# Tuning a nanobody against antibiotic biosynthesis monooxygenase

The nanobody covers a mostly nonpolar surface of a bacterial antibiotic biosynthesis monooxygenase, where a helical stretch bearing an arginine meets a proline-containing loop and neighbouring strands. All structures and binding outcomes here are computed predictions, and none comes from an experiment.

Target sequence: MLDDSTIVVIRYTALPDRVEEATAALAELIAIVVREEEDCIGITMHAALDDPAQILLWEEWTSREAYQGPHMQTPHLRAFIDRAAERFAGPPEITFWARTAEAMPE

Starting nanobody: QVQLQESGGGLVQAGGSLRLSCATSTHLSNINIMAWFRQAPGKEREFVAVLLNGYDLTDYANSVKNRFTISRDNAKNTVYLQMNSLKPEDTAVYYCAATEYWYLATEPEKYDNWGQGTQVTVSS

This is the structural model for those sequences.
Amino acid sequence: MLDDSTIVVIRYTALPDRVEEATAALAELIAIVVREEEDCIGITMHAALDDPAQILLWEEWTSREAYQGPHMQTPHLRAFIDRAAERFAGPPEITFWARTAEAMPE
Amino acid sequence: QVQLQESGGGLVQAGGSLRLSCATSTHLSNINIMAWFRQAPGKEREFVAVLLNGYDLTDYANSVKNRFTISRDNAKNTVYLQMNSLKPEDTAVYYCAATEYWYLATEPEKYDNWGQGTQVTVSS
Repeated sequence: MLDDSTIVVIRYTALPDRVEEATAALAELIAIVVREEEDCIGITMHAALDDPAQILLWEEWTSREAYQGPHMQTPHLRAFIDRAAERFAGPPEITFWARTAEAMPE
Repeated sequence: QVQLQESGGGLVQAGGSLRLSCATSTHLSNINIMAWFRQAPGKEREFVAVLLNGYDLTDYANSVKNRFTISRDNAKNTVYLQMNSLKPEDTAVYYCAATEYWYLATEPEKYDNWGQGTQVTVSS
């Protein structure tokens, strides 16, 4: 493989009466992460079509260790976590993946 | 209602190590935060360590940082506290606690469920 990037798939459940607030808070967080953390290659944020309270982040990082170590120590992530219970039903589900194939239209 | 049961306490010499266990009555993925507290005679319960599910984020009281490690084993529904380089000042009853809230809290009143405690005695 040409690079050892790690895909981090994250699922949040917003509180039903806080969906707009939760979405805005996540959008603000990921903008800071991409701007300030060199190990973050990119983040795409998604809402489930049938339930906008279900939010999925697709993130690419240089390594799993960059995500689980330095990223977790950043003040912007810690500040987000400190107020997350006001907007979300629980902690996110976080899973780690390797990209093994890619197919694109010609 | 989650039931918590601590074990692994005992008498140990200063500089030694112990591992405490906290068995839970439910799968650990159903619990947002697990924490360890301790209480020495005549003192209030004090925060020791916390584990936040999802992020797998851990945090520690300054007095135990770099000596104690909180961890979990989902297959056994058990949370651990590995205590290294123990000091007489670590002597206390250690309590496992759990809550459905998920902001990082060091105050004991934020925790909904408590174990019965296990005694740790560190002799000089």

Numbering runs sequentially along each chain and follows no antibody scheme. In the starting model, the binder's Tyr55 (CDR2) hydrogen-bonds to target Tyr12 and rests against Met72, Ile81, Pro92 and Ile94. Binder Trp102 (CDR3) covers target Ala84, Ala85, Phe88, Gly90 and Pro91. Binder Asn32 (CDR1) meets target Pro91, and binder Leu57 (CDR2) meets target Arg78.

Each variant is built from the incumbent, the best design so far, and compared with it. All substitutions are in the binder.

## Asn32Arg, Asp59Thr and Trp102Phe

Is predicted binding stronger or weaker with Asn32Arg, Asp59Thr and Trp102Phe?

Prediction: Weaker. The variant has no reliable modelled pose. Phenylalanine may cover too little of the target patch from Ala84 to Pro91. However, arginine also brings bulk and charge beside target Pro91, and threonine removes a negative charge near target Arg78, so the cause remains open.

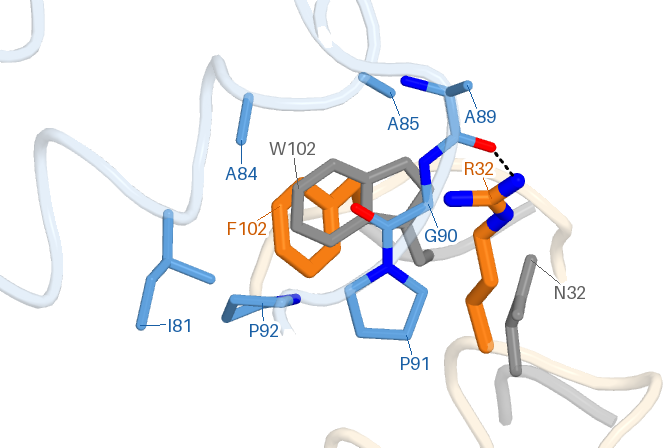
Trp102Phe and Asn32Arg near target Ala84, Ala85 and Pro91, with old side chains gray, new ones orange and target residues blue. Here and below, any dashes link polar atoms that lie close in one sampled model; the text goes by what most predictions agree on, which may be fewer bonds.

## Gly54Phe and Trp102Val

Is the Gly54Phe, Trp102Val variant likely to gain or lose affinity?

Prediction: Likely to lose affinity. Its placement is uncertain. Gly54 in CDR2 only grazes target Pro91, Pro92 and Ile94, and a ring may not fit there, while valine at 102 offers far less surface than tryptophan.

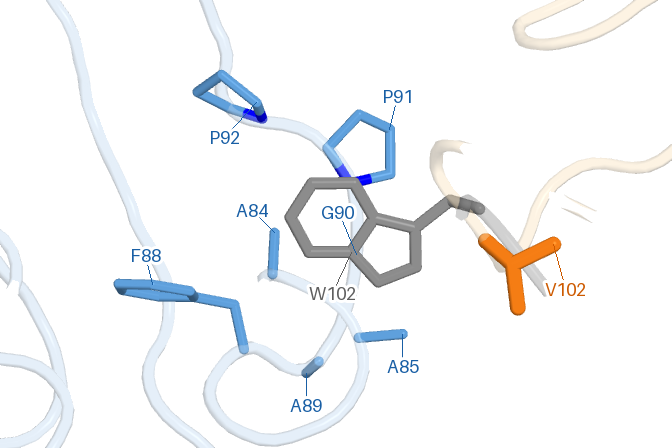
Trp102Val beside target Ala84, Ala85, Phe88 and Pro91.

## Tyr55Glu, Thr58Ile and Asp59Ser

Should Tyr55Glu, Thr58Ile and Asp59Ser go forward into affinity maturation?

Prediction: No; they seem to undermine predicted binding. No convincing complex forms. Glutamate puts a charge where tyrosine lies among the target's nonpolar Met72, Ile81 and Pro92, a plausible penalty. The other two substitutions, at the fringe of target Arg78, may contribute.

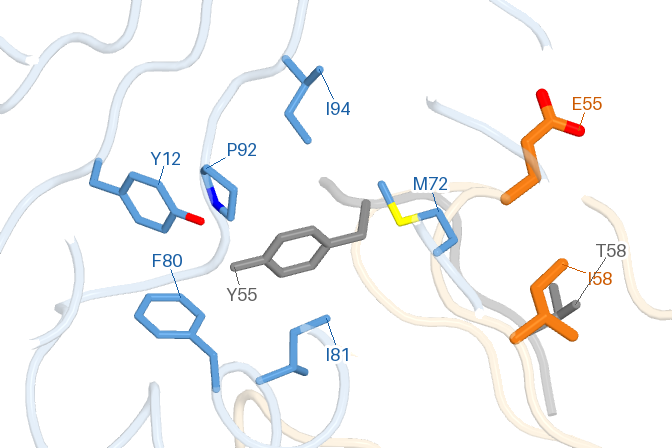
Tyr55Glu and Thr58Ile laid onto the incumbent's pose, with target Tyr12, Met72, Ile81 and Pro92.

## Gly54Leu and Leu104Lys

Which word fits predicted binding after Gly54Leu and Leu104Lys: stronger or weaker?

Prediction: Weaker. The binder finds no dependable position. Its Leu104 in CDR3 has no steady target contact in the incumbent, so suspicion leans toward leucine at 54 crowding the target's prolines, though the pair cannot settle this.

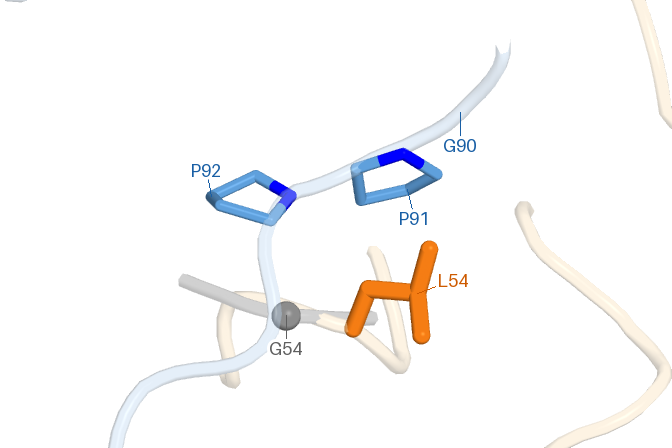
Gly54Leu laid onto the incumbent's pose, beside target Gly90, Pro91 and Pro92.

## Leu57Arg and Asp59Thr

Would you expect Leu57Arg with Asp59Thr to raise or lower affinity?

Prediction: Affinity is expected to fall. The pose becomes uncertain. Binder Leu57 leans on target Arg78, so placing a positive charge there while removing the nearby aspartate could create repulsion.

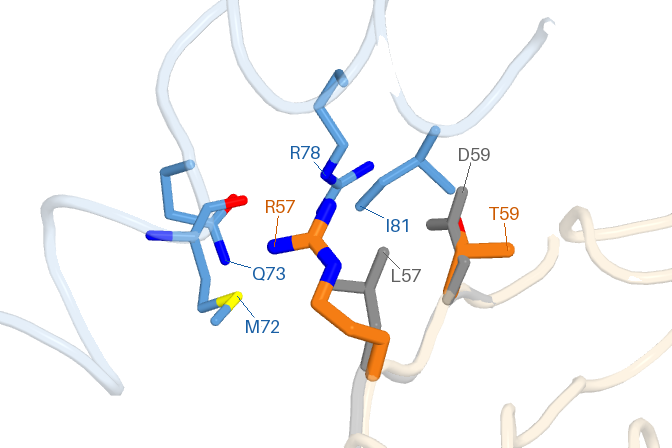
Leu57Arg and Asp59Thr laid onto the incumbent's pose, near target Met72, Arg78 and Ile81.

## Tyr55Trp

Does Tyr55Trp belong in the maturing design?

Prediction: Yes; it seems to boost predicted binding. Tryptophan keeps tyrosine's contacts with target Met72, Ile81, Pro92 and Ile94 and adds Pro91. In this model it lies against target Tyr12 without the hydrogen bond. The larger ring system probably fills this nonpolar hollow more fully. This variant becomes the incumbent.

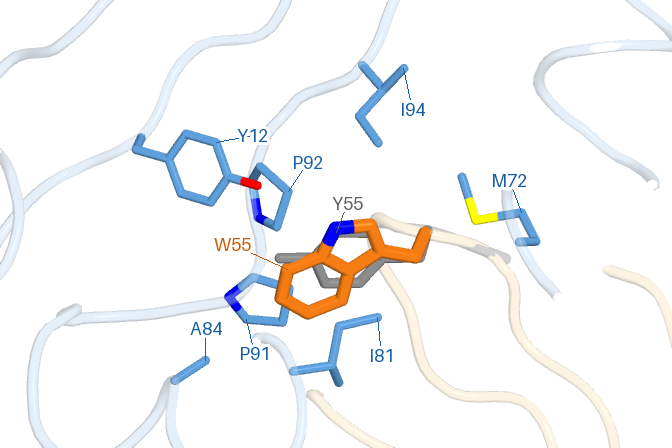
Tyr55Trp among target Tyr12, Met72, Ile81, Pro91 and Pro92.

## Ile33Ala, Tyr101Lys and Ala105Val

Do Ile33Ala, Tyr101Lys and Ala105Val make modelled binding stronger or weaker?

Prediction: Stronger. Position 33 in CDR1 and positions 101 and 105 in CDR3 have no steady target contact before or after, yet the interface shifts. Target Arg78 gains a salt bridge with binder Asp59 and a hydrogen bond from the backbone of binder Thr58, and binder Tyr103 settles on target Ala85. Meanwhile, binder Asn32 and Trp55 ease off target Pro91, and Trp55 also leaves target Ile94.

The substitutions may act by reshaping the loops, but none can be credited alone. All three carry forward.

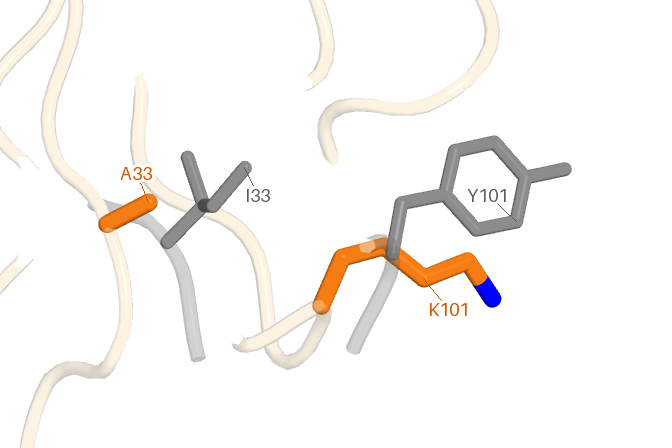
Ile33Ala and Tyr101Lys, with no target residue close enough to draw.

## Gly54Ala and Thr58Trp

Is affinity likely to rise or fall with Gly54Ala and Thr58Trp?

Prediction: Likely to fall. Alanine makes fuller contact with target Pro91 and Pro92, but position 58 loses its backbone hydrogen bond to target Arg78 and now only brushes it. Either that loss or crowding by the new methyl group could explain the result.

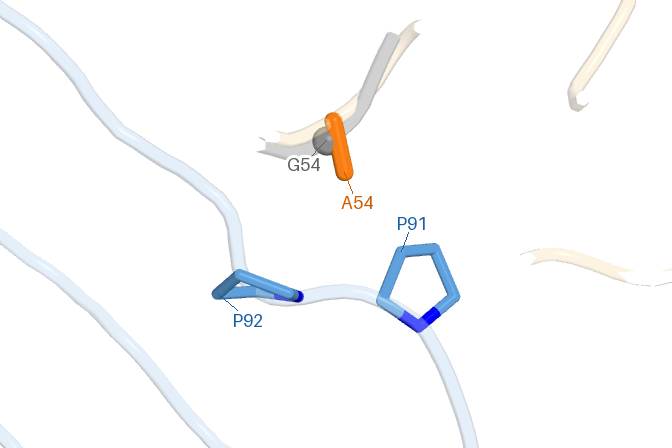
Gly54Ala against target Pro91 and Pro92.

## Gly54Leu

Should Gly54Leu go forward on its own?

Prediction: No; it seems to undermine predicted binding severely. Glycine's light touch on target Pro91, Pro92 and Ile94 gives way to a complex with no reliable arrangement. This variant isolates position 54, suggesting that there is too little room for leucine or that the loop needs glycine's backbone freedom.

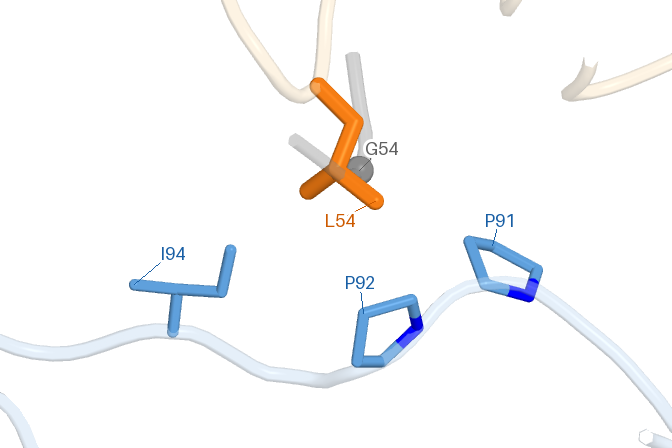
Gly54Leu beside target Pro91, Pro92 and Ile94.

## Asn32Asp, Thr58Val and Asp59Lys

Stronger or weaker: how does computed binding respond to Asn32Asp, Thr58Val and Asp59Lys?

Prediction: Much weaker. Both the salt bridge and the backbone hydrogen bond to target Arg78 disappear, plausibly because lysine repels the arginine. Binder Trp102 also loses target Ala89. New contacts from binder Asp32, Trp55 and Leu57 to target Pro91, Ile94 and Ile81, respectively, do not compensate.

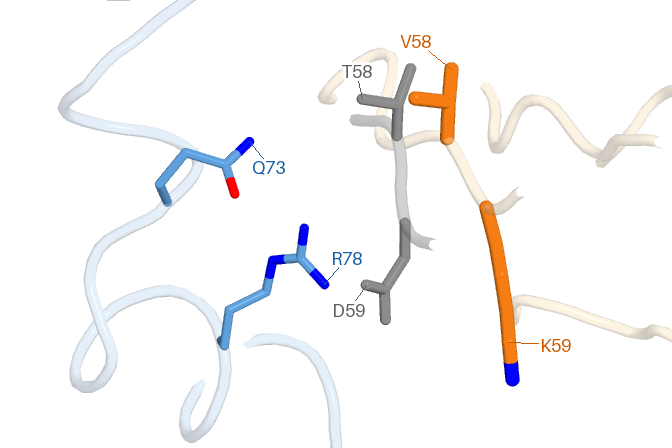
Thr58Val and Asp59Lys near target Gln73 and Arg78.

## Gly54Trp, Trp55Phe and Thr58Ala

Is the Gly54Trp, Trp55Phe, Thr58Ala variant likely to gain or lose affinity?

Prediction: Likely to lose a great deal. No trustworthy pose emerges. In the incumbent, Trp55 hydrogen-bonds to target Tyr12 and touches Met72, Ile81, Ala84 and Pro92. Phenylalanine cannot make that bond, and tryptophan at 54 probably crowds the target's prolines. Alanine at 58 might also disturb the backbone bond to target Arg78.

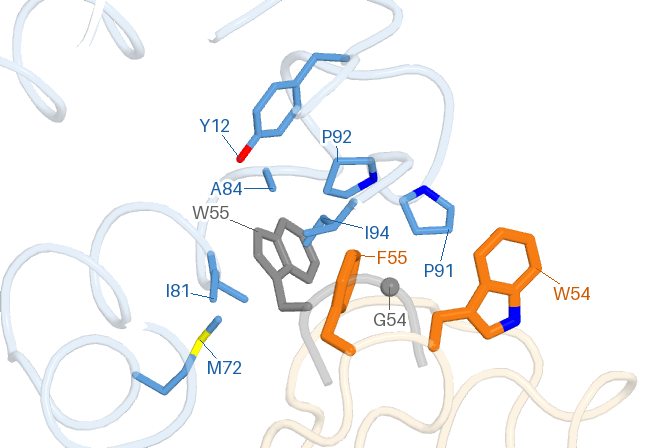
Trp55Phe and Gly54Trp among target Tyr12, Ile81, Pro91 and Pro92.

## Asp56Gly and Leu57Phe

Should affinity maturation take up Asp56Gly and Leu57Phe?

Prediction: Yes; they seem to boost predicted binding. Where leucine meets only target Arg78, phenylalanine also reaches Met72, Leu77 and Ile81. Position 56 trades a faint contact with target Gln68 for one with Met72, and glycine's flexibility may help seat the neighbouring ring.

Binder Leu104 now meets target Arg78, while binder Thr58 exchanges its backbone bond to that arginine for a hydrogen bond to target Gln73. Both substitutions join the incumbent.

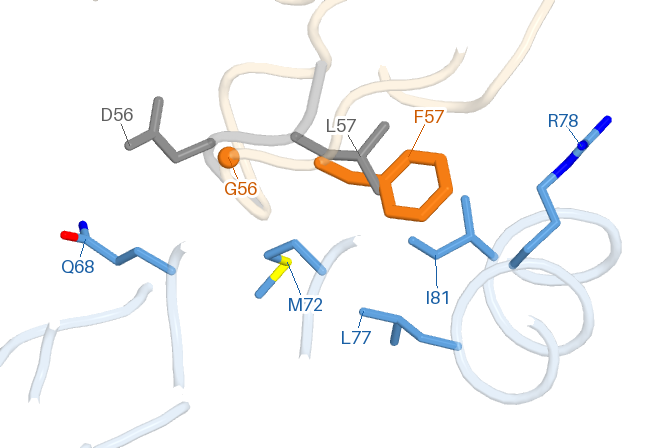
Leu57Phe and Asp56Gly with target Gln68, Met72, Leu77, Arg78 and Ile81.

## Leu52Phe and Phe57Tyr

Is predicted binding stronger or weaker with Leu52Phe and Phe57Tyr?

Prediction: Much weaker. The binder cannot be placed with confidence. Its Leu52 in CDR2 only skims target Ile81, and a rigid ring there may displace neighbours, including the ring at 57 that lies on the target's helical face. This pair alone does not separate that effect from tyrosine's added hydroxyl.

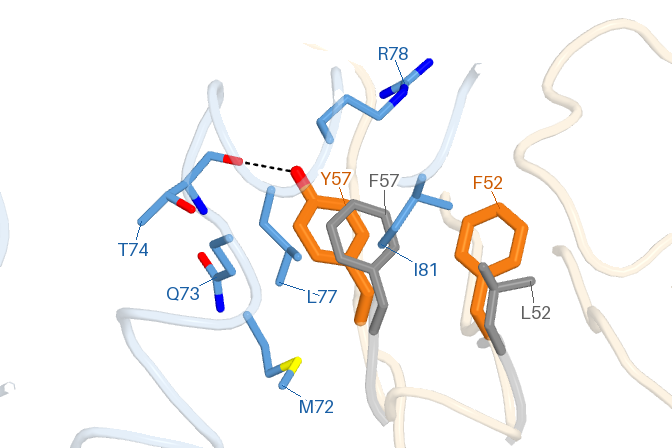
Phe57Tyr and Leu52Phe near target Met72, Leu77, Arg78 and Ile81.

## Phe57Tyr, Lys101Leu and Thr106Ser

Would you expect a gain or a loss of affinity from Phe57Tyr, Lys101Leu and Thr106Ser?

Prediction: A gain is expected. Tyrosine keeps target Met72, Arg78 and Ile81 but lets go of Leu77. CDR3 positions 101 and 106 make no steady contact before or after. Binder Leu104 adds target Ile81, and binder Thr58 loses its bond to target Gln73.

These contacts do not clearly explain the gain. Tyrosine is evidently tolerated at 57, however, which points to Leu52Phe as the previous variant's likelier problem. All three substitutions carry forward.

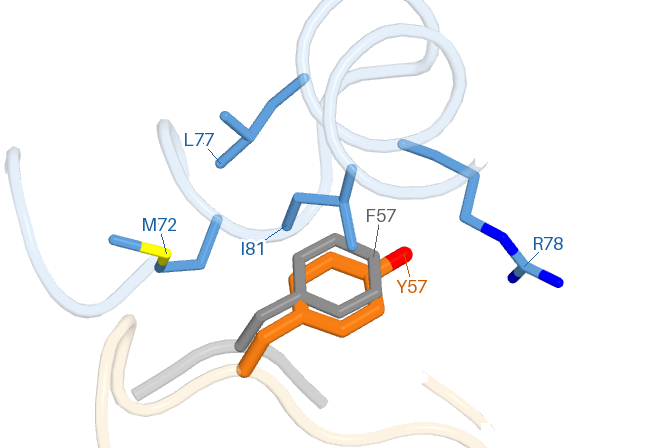
Phe57Tyr beside target Met72, Leu77, Arg78 and Ile81.

## Tyr103Ala

Is Tyr103Ala worth taking forward?

Prediction: No; it seems to undermine predicted binding badly. Tyrosine in CDR3 covers target Ala85, whereas alanine scarcely reaches target Ile81. Binder Trp55 gains target Pro91, and binder Tyr57 gains target Gln73 and a hydrogen bond to the Thr74 backbone. The binder may be shifting once it loses the ring's support.

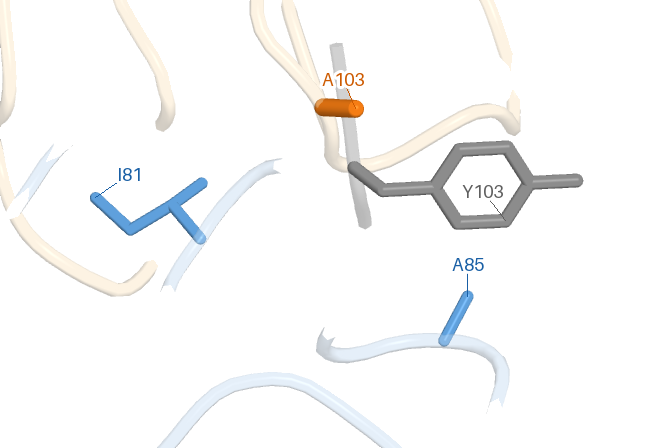
Tyr103Ala near target Ile81 and Ala85.

## Leu101Tyr

Does Leu101Tyr leave modelled binding stronger or weaker?

Prediction: Neither; about equal. Neither side chain holds a steady contact with the target, which fits a tolerant position. The incumbent keeps leucine.

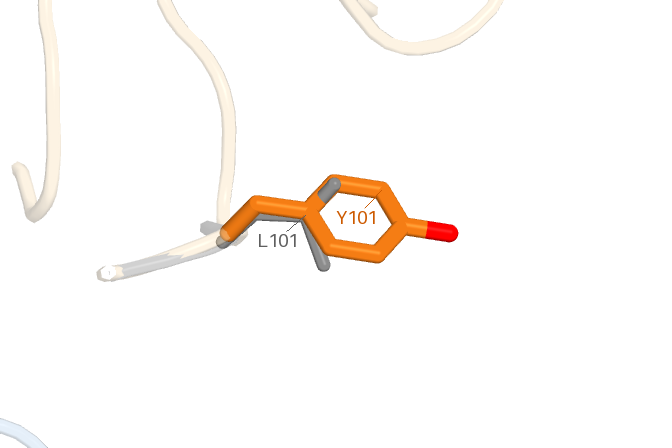
Leu101Tyr, with no target residue near enough to show.

## Trp55Tyr and Leu101Tyr

Is the Trp55Tyr, Leu101Tyr variant likely to gain or lose affinity?

Prediction: Likely to lose affinity. Tyrosine at 55 retains target Ile81 and Pro92 but loses Ala84 and the hydrogen bond to Tyr12. Because Leu101Tyr alone changes little, the smaller ring at 55 is the probable cause.

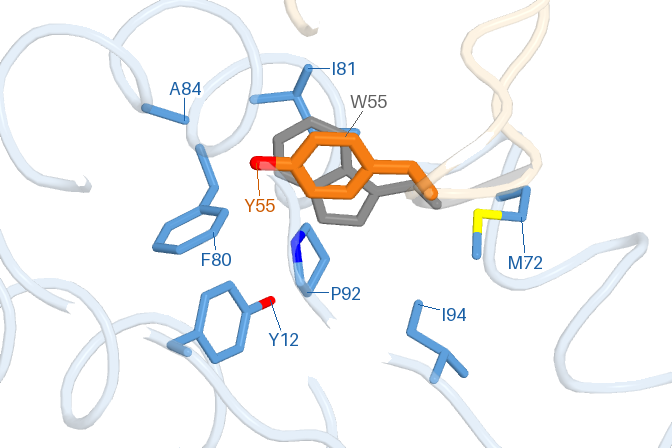
Trp55Tyr among target Tyr12, Ile81, Ala84 and Pro92.

## Trp55Val

Should Trp55Val go into the maturing design?

Prediction: No; it seems to cut predicted binding sharply. The model yields no credible pose. Valine is nonpolar, but it cannot donate tryptophan's hydrogen bond to target Tyr12 and is probably too short to span target Ile81, Ala84 and Pro92.

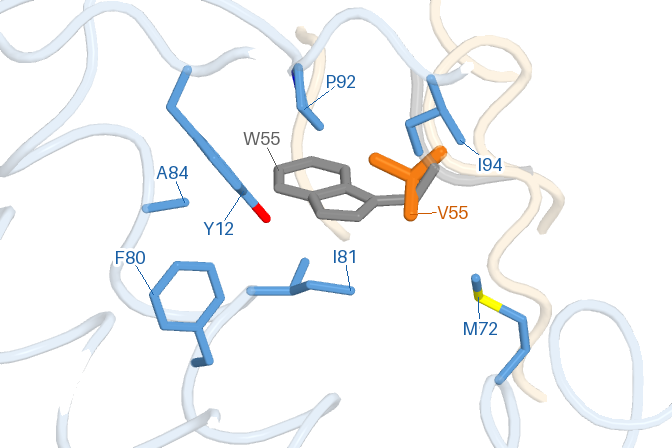
Trp55Val with target Tyr12, Ile81, Ala84 and Pro92.

## What this target wants from a binder

The best design is the one completed by Phe57Tyr, Lys101Leu and Thr106Ser, and it is predicted to bind far better than the start, with a confidently modelled interface. Relative to the start, it carries Ile33Ala, Tyr55Trp, Asp56Gly, Leu57Tyr, Tyr101Leu, Ala105Val and Thr106Ser.

Final nanobody: QVQLQESGGGLVQAGGSLRLSCATSTHLSNINAMAWFRQAPGKEREFVAVLLNGWGYTDYANSVKNRFTISRDNAKNTVYLQMNSLKPEDTAVYYCAATELWYLVSEPEKYDNWGQGTQVTVSS

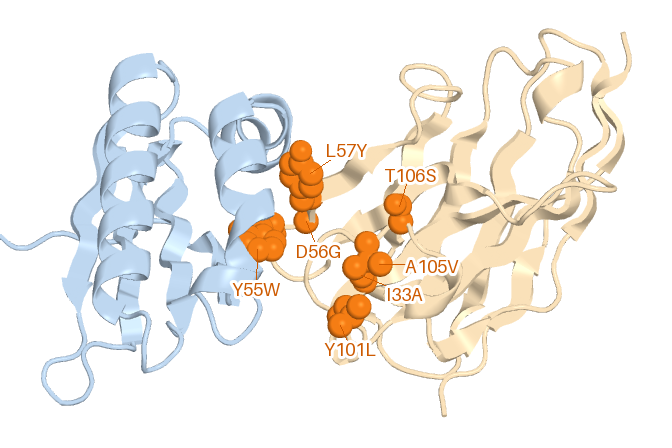
The whole final complex, with the target pale blue, the binder pale orange and side chains that differ from the start as orange spheres.

The predictions favor broad aromatic side chains over the target's nonpolar surface, with an acid beside its arginine. In CDR2, they favor tryptophan at 55, bonded to target Tyr12 and lying against Ile81, Ala84 and Pro92. An aromatic ring at 57 covers target Met72, Arg78 and Ile81, and aspartate at 59 pairs with Arg78. In CDR3, Trp102 spreads across target Ala84, Ala85 and the loop from Phe88 to Pro91. Binder Tyr103 covers target Ala85, and binder Leu104 rests on target Arg78 and Ile81.

The predictions also favor keeping glycine at binder position 54 and argue against shrinking the rings at 55 and 103. Smaller residues at 102, extra bulk at 52, negative charge at 55 and positive charge at 57 or 59 also look best avoided, although that evidence comes only from combined substitutions.